The target was a DUF503 family protein from a Deltaproteobacteria bacterium.

Target sequence: MWVAAGKIILDFYGNQNIKEKRHQMAALLADVHKEFNASAVEVADFDDLERCVIGLALAAGTEQGARSAMKRLLEHIDSNAFARVMVEDTDVFGYD

Starting minibinder sequence: GPGDPTYRLRIYVYADDAADDADMTLQFEAIAPSLQKAGRRQKEFLRENPQPKGRMVKVTALEVQPDGSQEQVLEQKYKVQ

Predicted structure:
């Protein structure tokens, strides 16, 4: 069994309204849960108008499956978010 | 009855060095079934229609309920990198 984890930073392009940031965040997290059956949670910069930090995790049956799924998840977020997406760190962990 | 909201995406581009809303023009408008799909449309438009570095861009999205009520849920104003 394998787990992929990721940490990403989102920049919301000059957002000036914290309520609008929260709305976008809620929609993004829900989309990740629904489309990828992955865990997604805000971990830092909660009160920043333009920036947030998100933690991601998913499980897979193989190392290649975990790496592949994380890559697809990150590409999805990058293609669909109203934000510049910066990948800070990713890792894959195995259990035999 | 229950209905999902839709999203009206608008993308404006400002004249040269301008940042005043009087100096912007609507370049793209679309209706999307989700905020994520609107985000995809926005990224596709800007990729296919690149703007000069330093040009000011404004992006808005309105959430439109089945009863016709509307609320702005996004406004971003930034310079192209």
């Amino acid at each position: 069994m394998w787990v992929a984890a990721g940490k990403i930073i989102l920049d919301f392009y000059g957002n000036q309204n914290i309520k609008e940031k929260r709305h976008q965040m809620a929609a993004l997290l829900a989309d990740v849960h629904k489309e990828f059956n992955a865990s997604a949670v805000e971990v830092a910069d909660f009160d920043d108008l333009e920036r947030c930090v998100i933690g991601l995790a998913l499980a897979a049956g193989t190392e290649q499956g975990a790496r592949s799924a994380m890559k697809r998840l990150l590409e999805h977020i990058d293609s669909n978010a109203f934000a510049r997406v910066m990948v800070e760190d990713t890792d894959v962990f195995g259990y035999d | 009855g229950p209905g999902d909201p839709t999203y009206r995406l608008r993308i404006y581009v400002y004249a040269d060095d301008a940042a005043d809303d009087a100096d912007m023009t609507l370049q793209f408008e679309a209706i999307a079934p989700s905020l994520q799909k609107a985000g995809r449309r926005q990224k596709e438009f800007l990729r296919e229609n690149p703007q000069p570095k330093g040009r000011m861009v404004k992006v808005t999205a309105l959430e439109v309920q089945p009863d016709g009520s509307q609320e702005q849920v996004l406004e971003q104003k930034y310079k192209v990198q």

Every structure and outcome below was predicted by computer, and none was measured in a laboratory.

## Trial 1: Position 73

The first mutation changed valine 73 to glutamate in the binder's fourth strand, where the valine rested against the target's His23. The variant was predicted to bind far worse than the starting design and was dropped. It could not be placed reliably on the target, but a charged side chain may have been a poor substitute for nonpolar contact with the histidine ring.

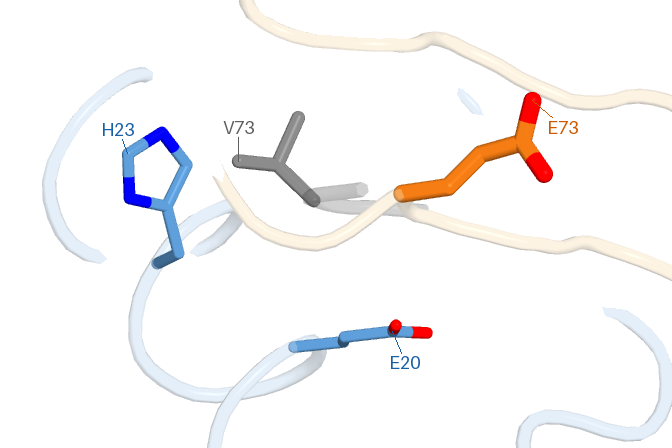
Valine 73 (gray) to glutamate (orange), overlaid on the earlier design's pose, with target Glu20 and His23 in blue. The close-ups each come from a single predicted structure, whose polar contacts are dashed; a bond that most other predictions lack is treated as absent in the text.

## Trial 2: Positions 40 and 76

This trial changed arginine 40 to histidine in the binder's first helix and glutamine 76 to isoleucine in its fourth strand. The arginine grazed target Ser79 and Asn80, while the glutamine lay against target Phe82 and hydrogen-bonded to its backbone. The modelled interaction lost strength against the starting design. No dependable binding arrangement emerged. Isoleucine's side chain cannot form that hydrogen bond, although either mutation could have been responsible.

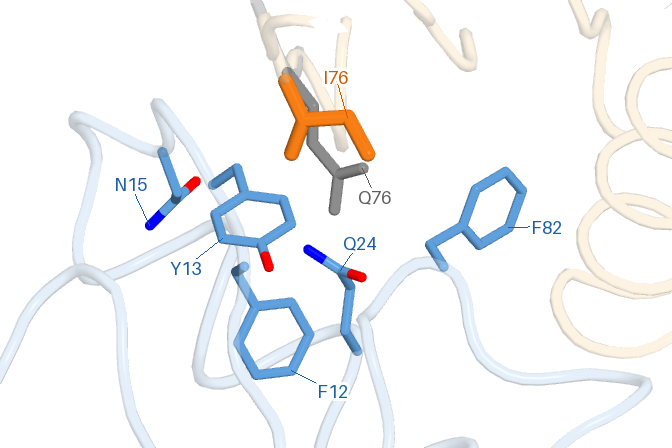
Glutamine 76 to isoleucine, with target Phe12, Tyr13, Asn15, Gln24 and Phe82.

## Trial 3: Position 40

Next, binder arginine 40, at the edge of target Ser79 and Asn80, was changed to asparagine. The predicted interface was far less stable than that of the starting design. The variant's placement was uncertain, and the arginine's faint contacts did not explain so large a loss.

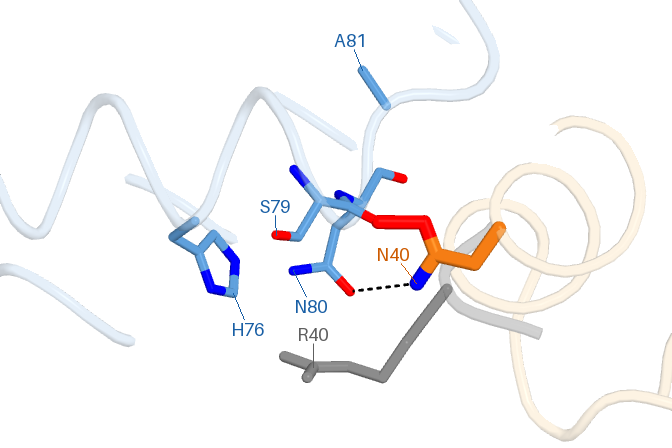
Arginine 40 to asparagine, with target His76, Ser79, Asn80 and Ala81.

## Trial 4: Position 74

Mutating leucine 74 to phenylalanine enlarged a side chain in the binder's fourth strand that nestled against target Gln24 and Phe82. The computed effect on binding was strongly negative, so leucine stayed. New contacts could not be assigned, but the rigid aromatic ring may have been too bulky for this space.

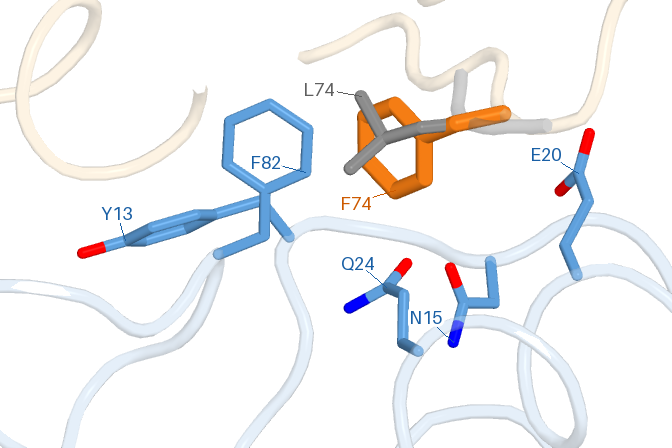
Leucine 74 to phenylalanine, with target Tyr13, Asn15, Glu20, Gln24 and Phe82.

## Trial 5: Position 9

In the binder's first strand, leucine 9, which touched target Phe82, was changed to arginine. The prediction suggested a binder far less potent at engaging the target than the starting design. It gave no trustworthy complex. One possible reason was the cost of burying a charge where leucine had offered the ring a hydrophobic surface.

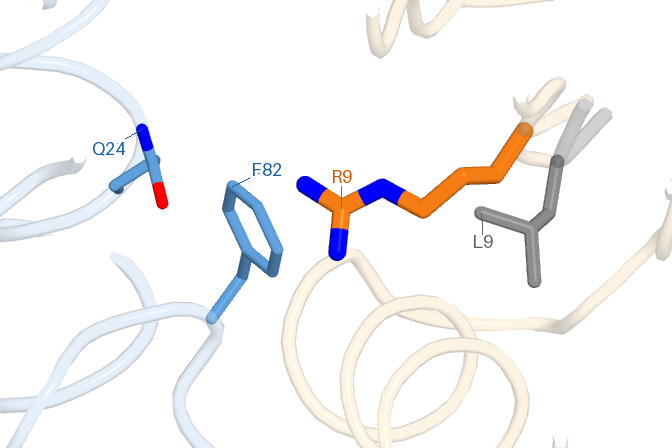
Leucine 9 to arginine, with target Gln24 and Phe82.

## Trial 6: Positions 35 and 78

This trial paired leucine 35 to aspartate, in the binder's first helix, with tyrosine 78 to arginine, in its fourth strand. The leucine contacted target Gln24, Ala27 and Phe82, and the tyrosine leaned on target Tyr13. In the model, the pair made the binder much less sticky toward the target, and its position was unresolved. Both mutations put charges at packing sites, so either might have disrupted the fit.

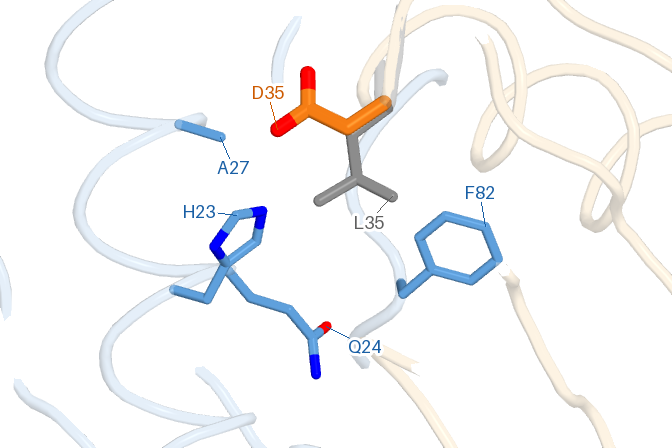
Leucine 35 to aspartate, overlaid on the earlier design's pose, with target His23, Gln24, Ala27 and Phe82.

## Trial 7: Position 40

Changing arginine 40 to leucine put a hydrophobic residue where the binder's helix skimmed target Ser79 and Asn80. This variant was predicted to bind far worse than the starting design and had no reliable placement. Since leucine suits helices and polar asparagine had also fared badly, arginine's charge or reach may have mattered more than its contacts suggested.

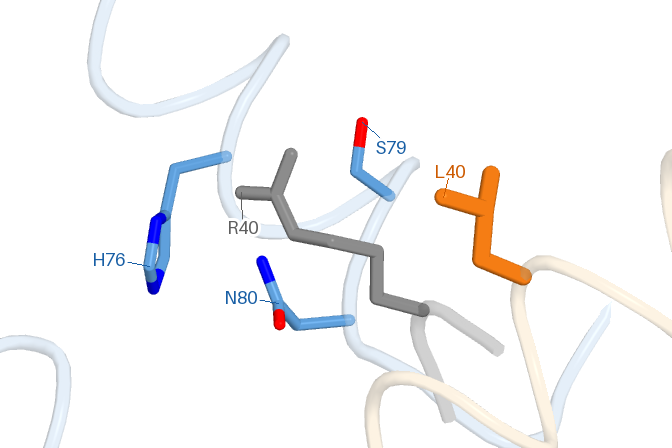
Arginine 40 to leucine, with target His76, Ser79 and Asn80.

## Trial 8: Positions 43 and 63

The mutations were lysine 43 to glutamate in the binder's first helix and glutamate 63 to aspartate in its third strand. The lysine hydrogen-bonded to the target backbone at Asp78, Ala81 and Ala83 and lay against Asp78 and Ser79. Binder Glu63 hydrogen-bonded to target His23.

The computed interaction lost much of its strength, leaving the starting sequence as the best design so far. The new geometry was uncertain. Glutamate cannot replace lysine as a donor to backbone carbonyls, and aspartate has a shorter reach than glutamate, so both changes could have contributed.

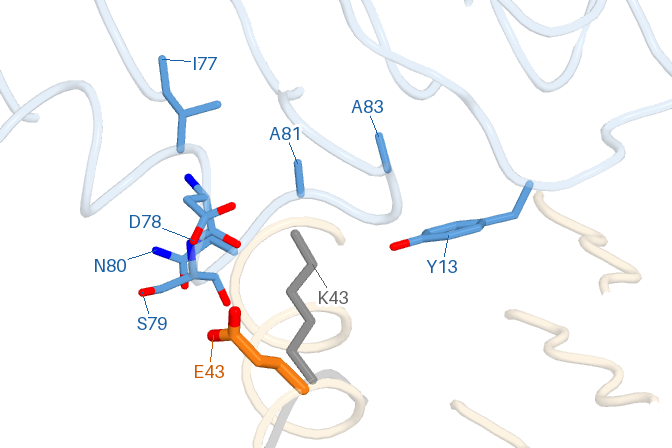
Lysine 43 to glutamate, overlaid on the earlier design's pose, with target residues including Asp78, Ser79, Ala81 and Ala83.

## Trial 9: Position 39

Glycine 39 to alanine added a methyl group to the binder's first helix, where glycine made only glancing contact with target Ser79, Asn80 and Phe82. The predicted interface was far more stable, and this became the best design so far.

Ala39 fitted against target Asn80, Ala81 and Phe82. Binder Gln36 gained contact with target Leu28 and Asn80, and binder Lys43 with target Tyr13, while binder Leu35 lost its packing against the target. The methyl probably filled a small gap, and alanine may also have steadied the helix.

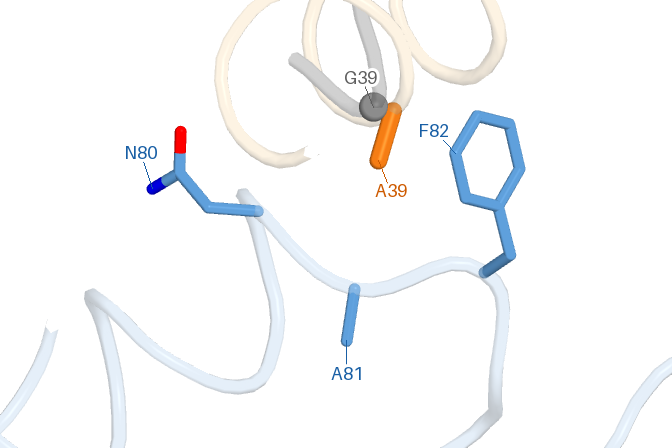
Glycine 39 to alanine, with target Asn80, Ala81 and Phe82.

## Trial 10: Positions 74 and 75

With Ala39 in place, the binder's fourth strand received leucine 74 to valine and glutamate 75 to asparagine. The leucine touched target Gln24 and Phe82. The glutamate lay against target Gln16, and its backbone hydrogen-bonded to the Gln16 backbone and to target Glu20. The predicted effect on binding was positive, and both mutations were carried forward.

The new residues kept those contacts. Binder Leu35 regained target Gln24 and Phe82, and the backbone of binder Val73 bonded to Gln24, although some contacts disappeared, including a hydrogen bond from binder Gln76 to target Asn15. Valine's preference for strands could have helped, as could removing a negative charge near Glu20.

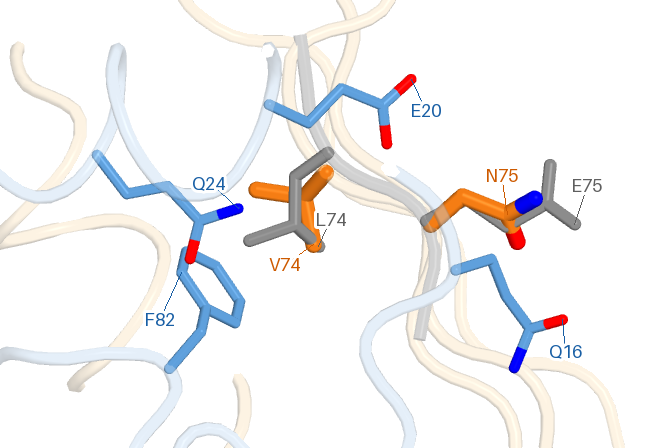
Leucine 74 to valine and glutamate 75 to asparagine, with target Gln16, Glu20, Gln24 and Phe82.

## Trial 11: Positions 9 and 77

This trial combined leucine 9 to glycine in the binder's first strand with lysine 77 to arginine in its fourth. The leucine met target Phe82, and the lysine shared a backbone hydrogen bond with target Gly14. The pair was expected to make the binder far less potent at binding than the best design so far.

Arg77 kept the backbone bond, but Gly9 made no consistent contact. Binder Leu35 and Ala38 also lost touch with Phe82, which now met binder Lys43 and Leu46. Removing the leucine may have reshaped the pocket around that ring, though its effect was not isolated.

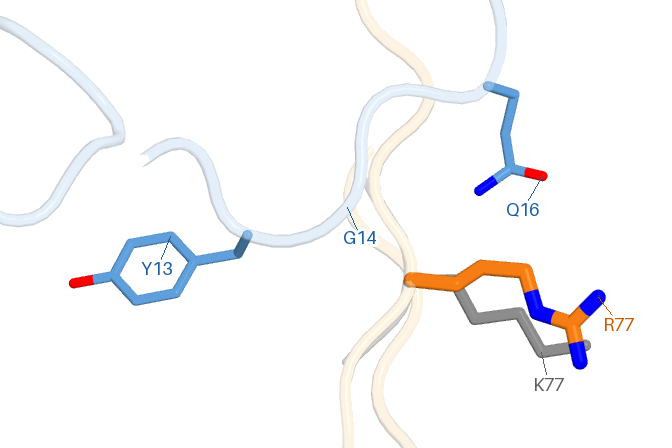
Lysine 77 to arginine, with target Tyr13, Gly14 and Gln16.

## Trial 12: Position 76

Glutamine 76 to serine shortened a residue in the binder's fourth strand. The glutamine hydrogen-bonded to the backbones of target Tyr13 and Phe82 and rested against Tyr13 and Gly14. The mutation left the modelled binder less sticky toward the target and was discarded. Serine retained only the bond to Tyr13, probably because it was too short to bridge the two target loops.

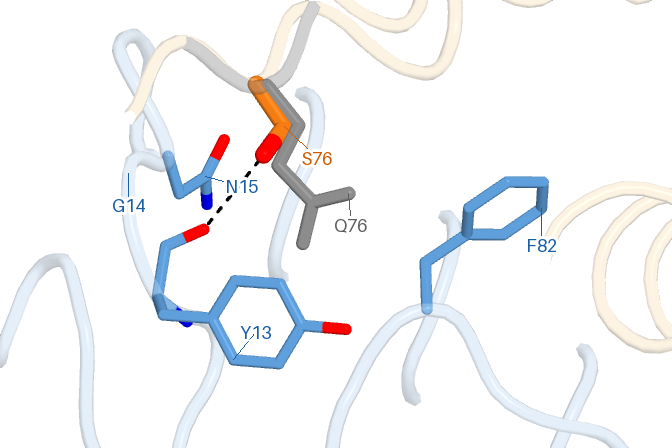
Glutamine 76 to serine, with target Tyr13, Gly14, Asn15 and Phe82.

## Trial 13: Positions 63 and 78

Glutamate 63 to aspartate and tyrosine 78 to threonine altered the binder's third and fourth strands. The glutamate hydrogen-bonded to target His23, and the tyrosine sat against target Tyr13. The variant was predicted to bind worse than the best design so far.

Asp63 scarcely reached His23, while Thr78 still touched Tyr13. Binder Gln76 traded its bond to Tyr13 for one to target Asn15. The shorter acid, the missing aromatic ring or both may have loosened the fit.

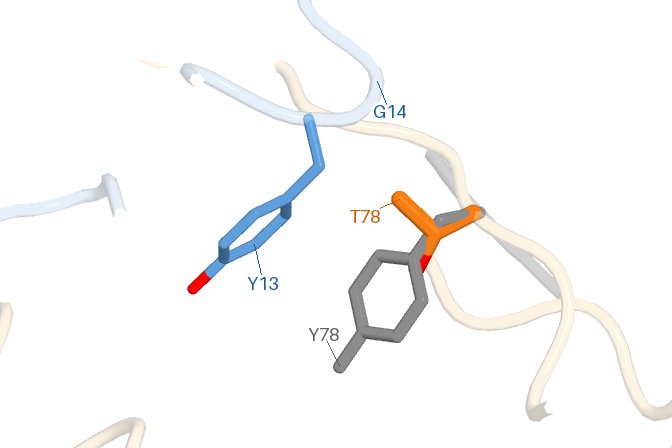
Tyrosine 78 to threonine, with target Tyr13 and Gly14.

## Trial 14: Position 77

Lysine 77 to leucine replaced a residue in the binder's fourth strand whose backbone paired with that of target Gly14. The computed interaction kept roughly the strength of the best design so far, and lysine was retained. Leu77 preserved the pairing and added contact with target Gln16. This position seemed to work mainly through its backbone, so extra side-chain contact brought no evident benefit.

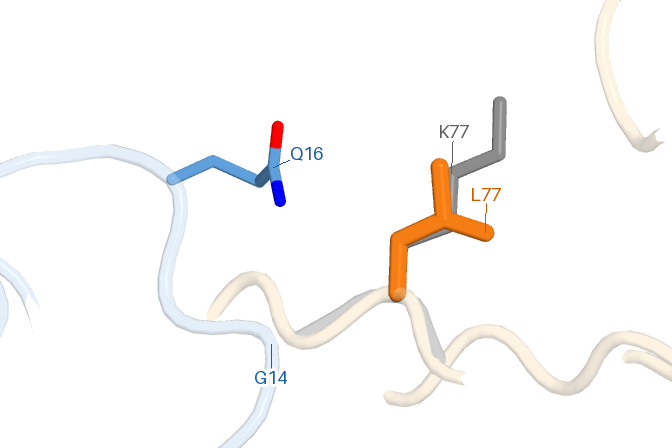
Lysine 77 to leucine, with target Gly14 and Gln16.

## Trial 15: Positions 39 and 75

This trial joined alanine 39 to glycine in the binder's first helix with asparagine 75 to histidine in its fourth strand. The alanine contacted target Asn80, Ala81 and Phe82, while the asparagine touched target Gln16 and bonded through its backbone to Gln16 and Glu20. The predicted interface was far less stable, and neither mutation was kept.

Gly39 only brushed the target. His75 still touched Gln16 but bonded to target Gly14 and Asn15 instead, and binder Gln76 and Lys77 lost their respective bonds to target Tyr13 and Gly14. Looser helix packing and shifted strand pairing may both have played a part.

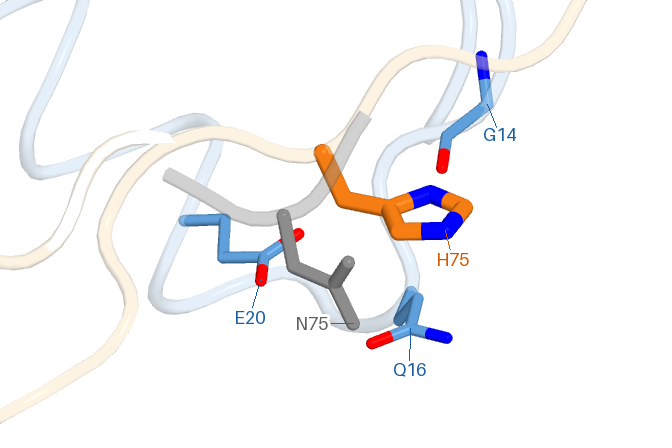
Asparagine 75 to histidine, with target Gly14, Gln16 and Glu20.

## Trial 16: Position 39

Alanine 39 to glycine was then tried alone, removing the binder's methyl group beside target Asn80, Ala81 and Phe82. The binder was predicted to be less sticky than the best design so far. Gly39 again made only faint contact, and binder Asn75 no longer packed against target Gln16. This supported a space-filling role for alanine, and the milder loss suggested that His75 had added its own penalty in the previous trial.

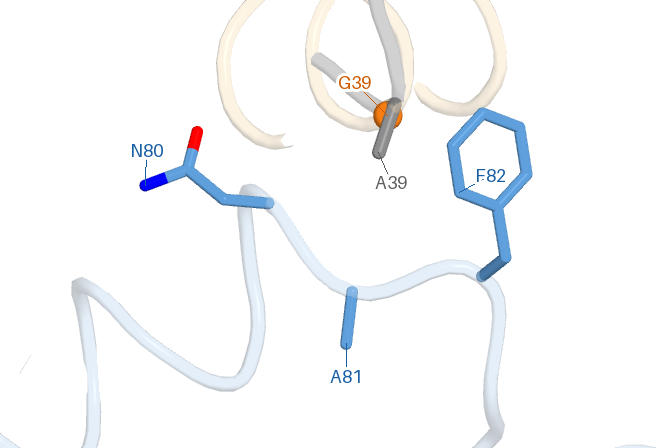
Alanine 39 to glycine, with target Asn80, Ala81 and Phe82.

## The final design

The best design overall came from trial 10 and carried glycine 39 to alanine, leucine 74 to valine and glutamate 75 to asparagine. Its interface was modelled with confidence, and it was predicted to bind far better than the starting design.

Final sequence: GPGDPTYRLRIYVYADDAADDADMTLQFEAIAPSLQKAARRQKEFLRENPQPKGRMVKVTALEVQPDGSQEQVVNQKYKVQ

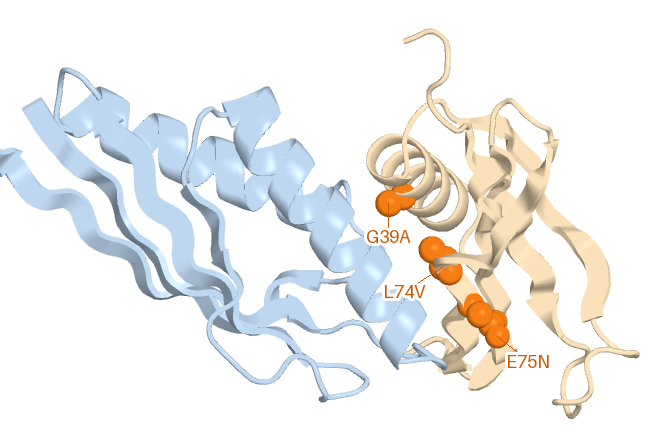
The final complex, with the target in pale blue, the binder in pale orange and the mutated side chains as orange spheres.

The predictions favored a snug, largely nonpolar pocket around target Phe82, lined by binder Leu9, Leu35, Ala38, Ala39, Gln42, Val59 and Val74. Alanine rather than glycine at position 39 was the best-supported gain. Phenylalanine at 74 and arginine at 9 were strongly disfavored.

Around that pocket, they favored long polar side chains on the binder: Gln76 to bridge the target's loops, and Arg40, which hydrogen-bonded to target Asn80 in the final design. Paired mutations gave less certain support for keeping binder Lys43 against the target backbone, Glu63 within reach of target His23, and aromatic Tyr78 beside target Tyr13.

They also favored backbone pairing of binder positions 75 and 77 with target Gln16 and Gly14. Asparagine at 75 preserved this pairing, and either lysine or leucine served at 77. The changes to avoid were those likely to crowd, charge or hollow out the Phe82 pocket, shorten the polar links or shift that pairing.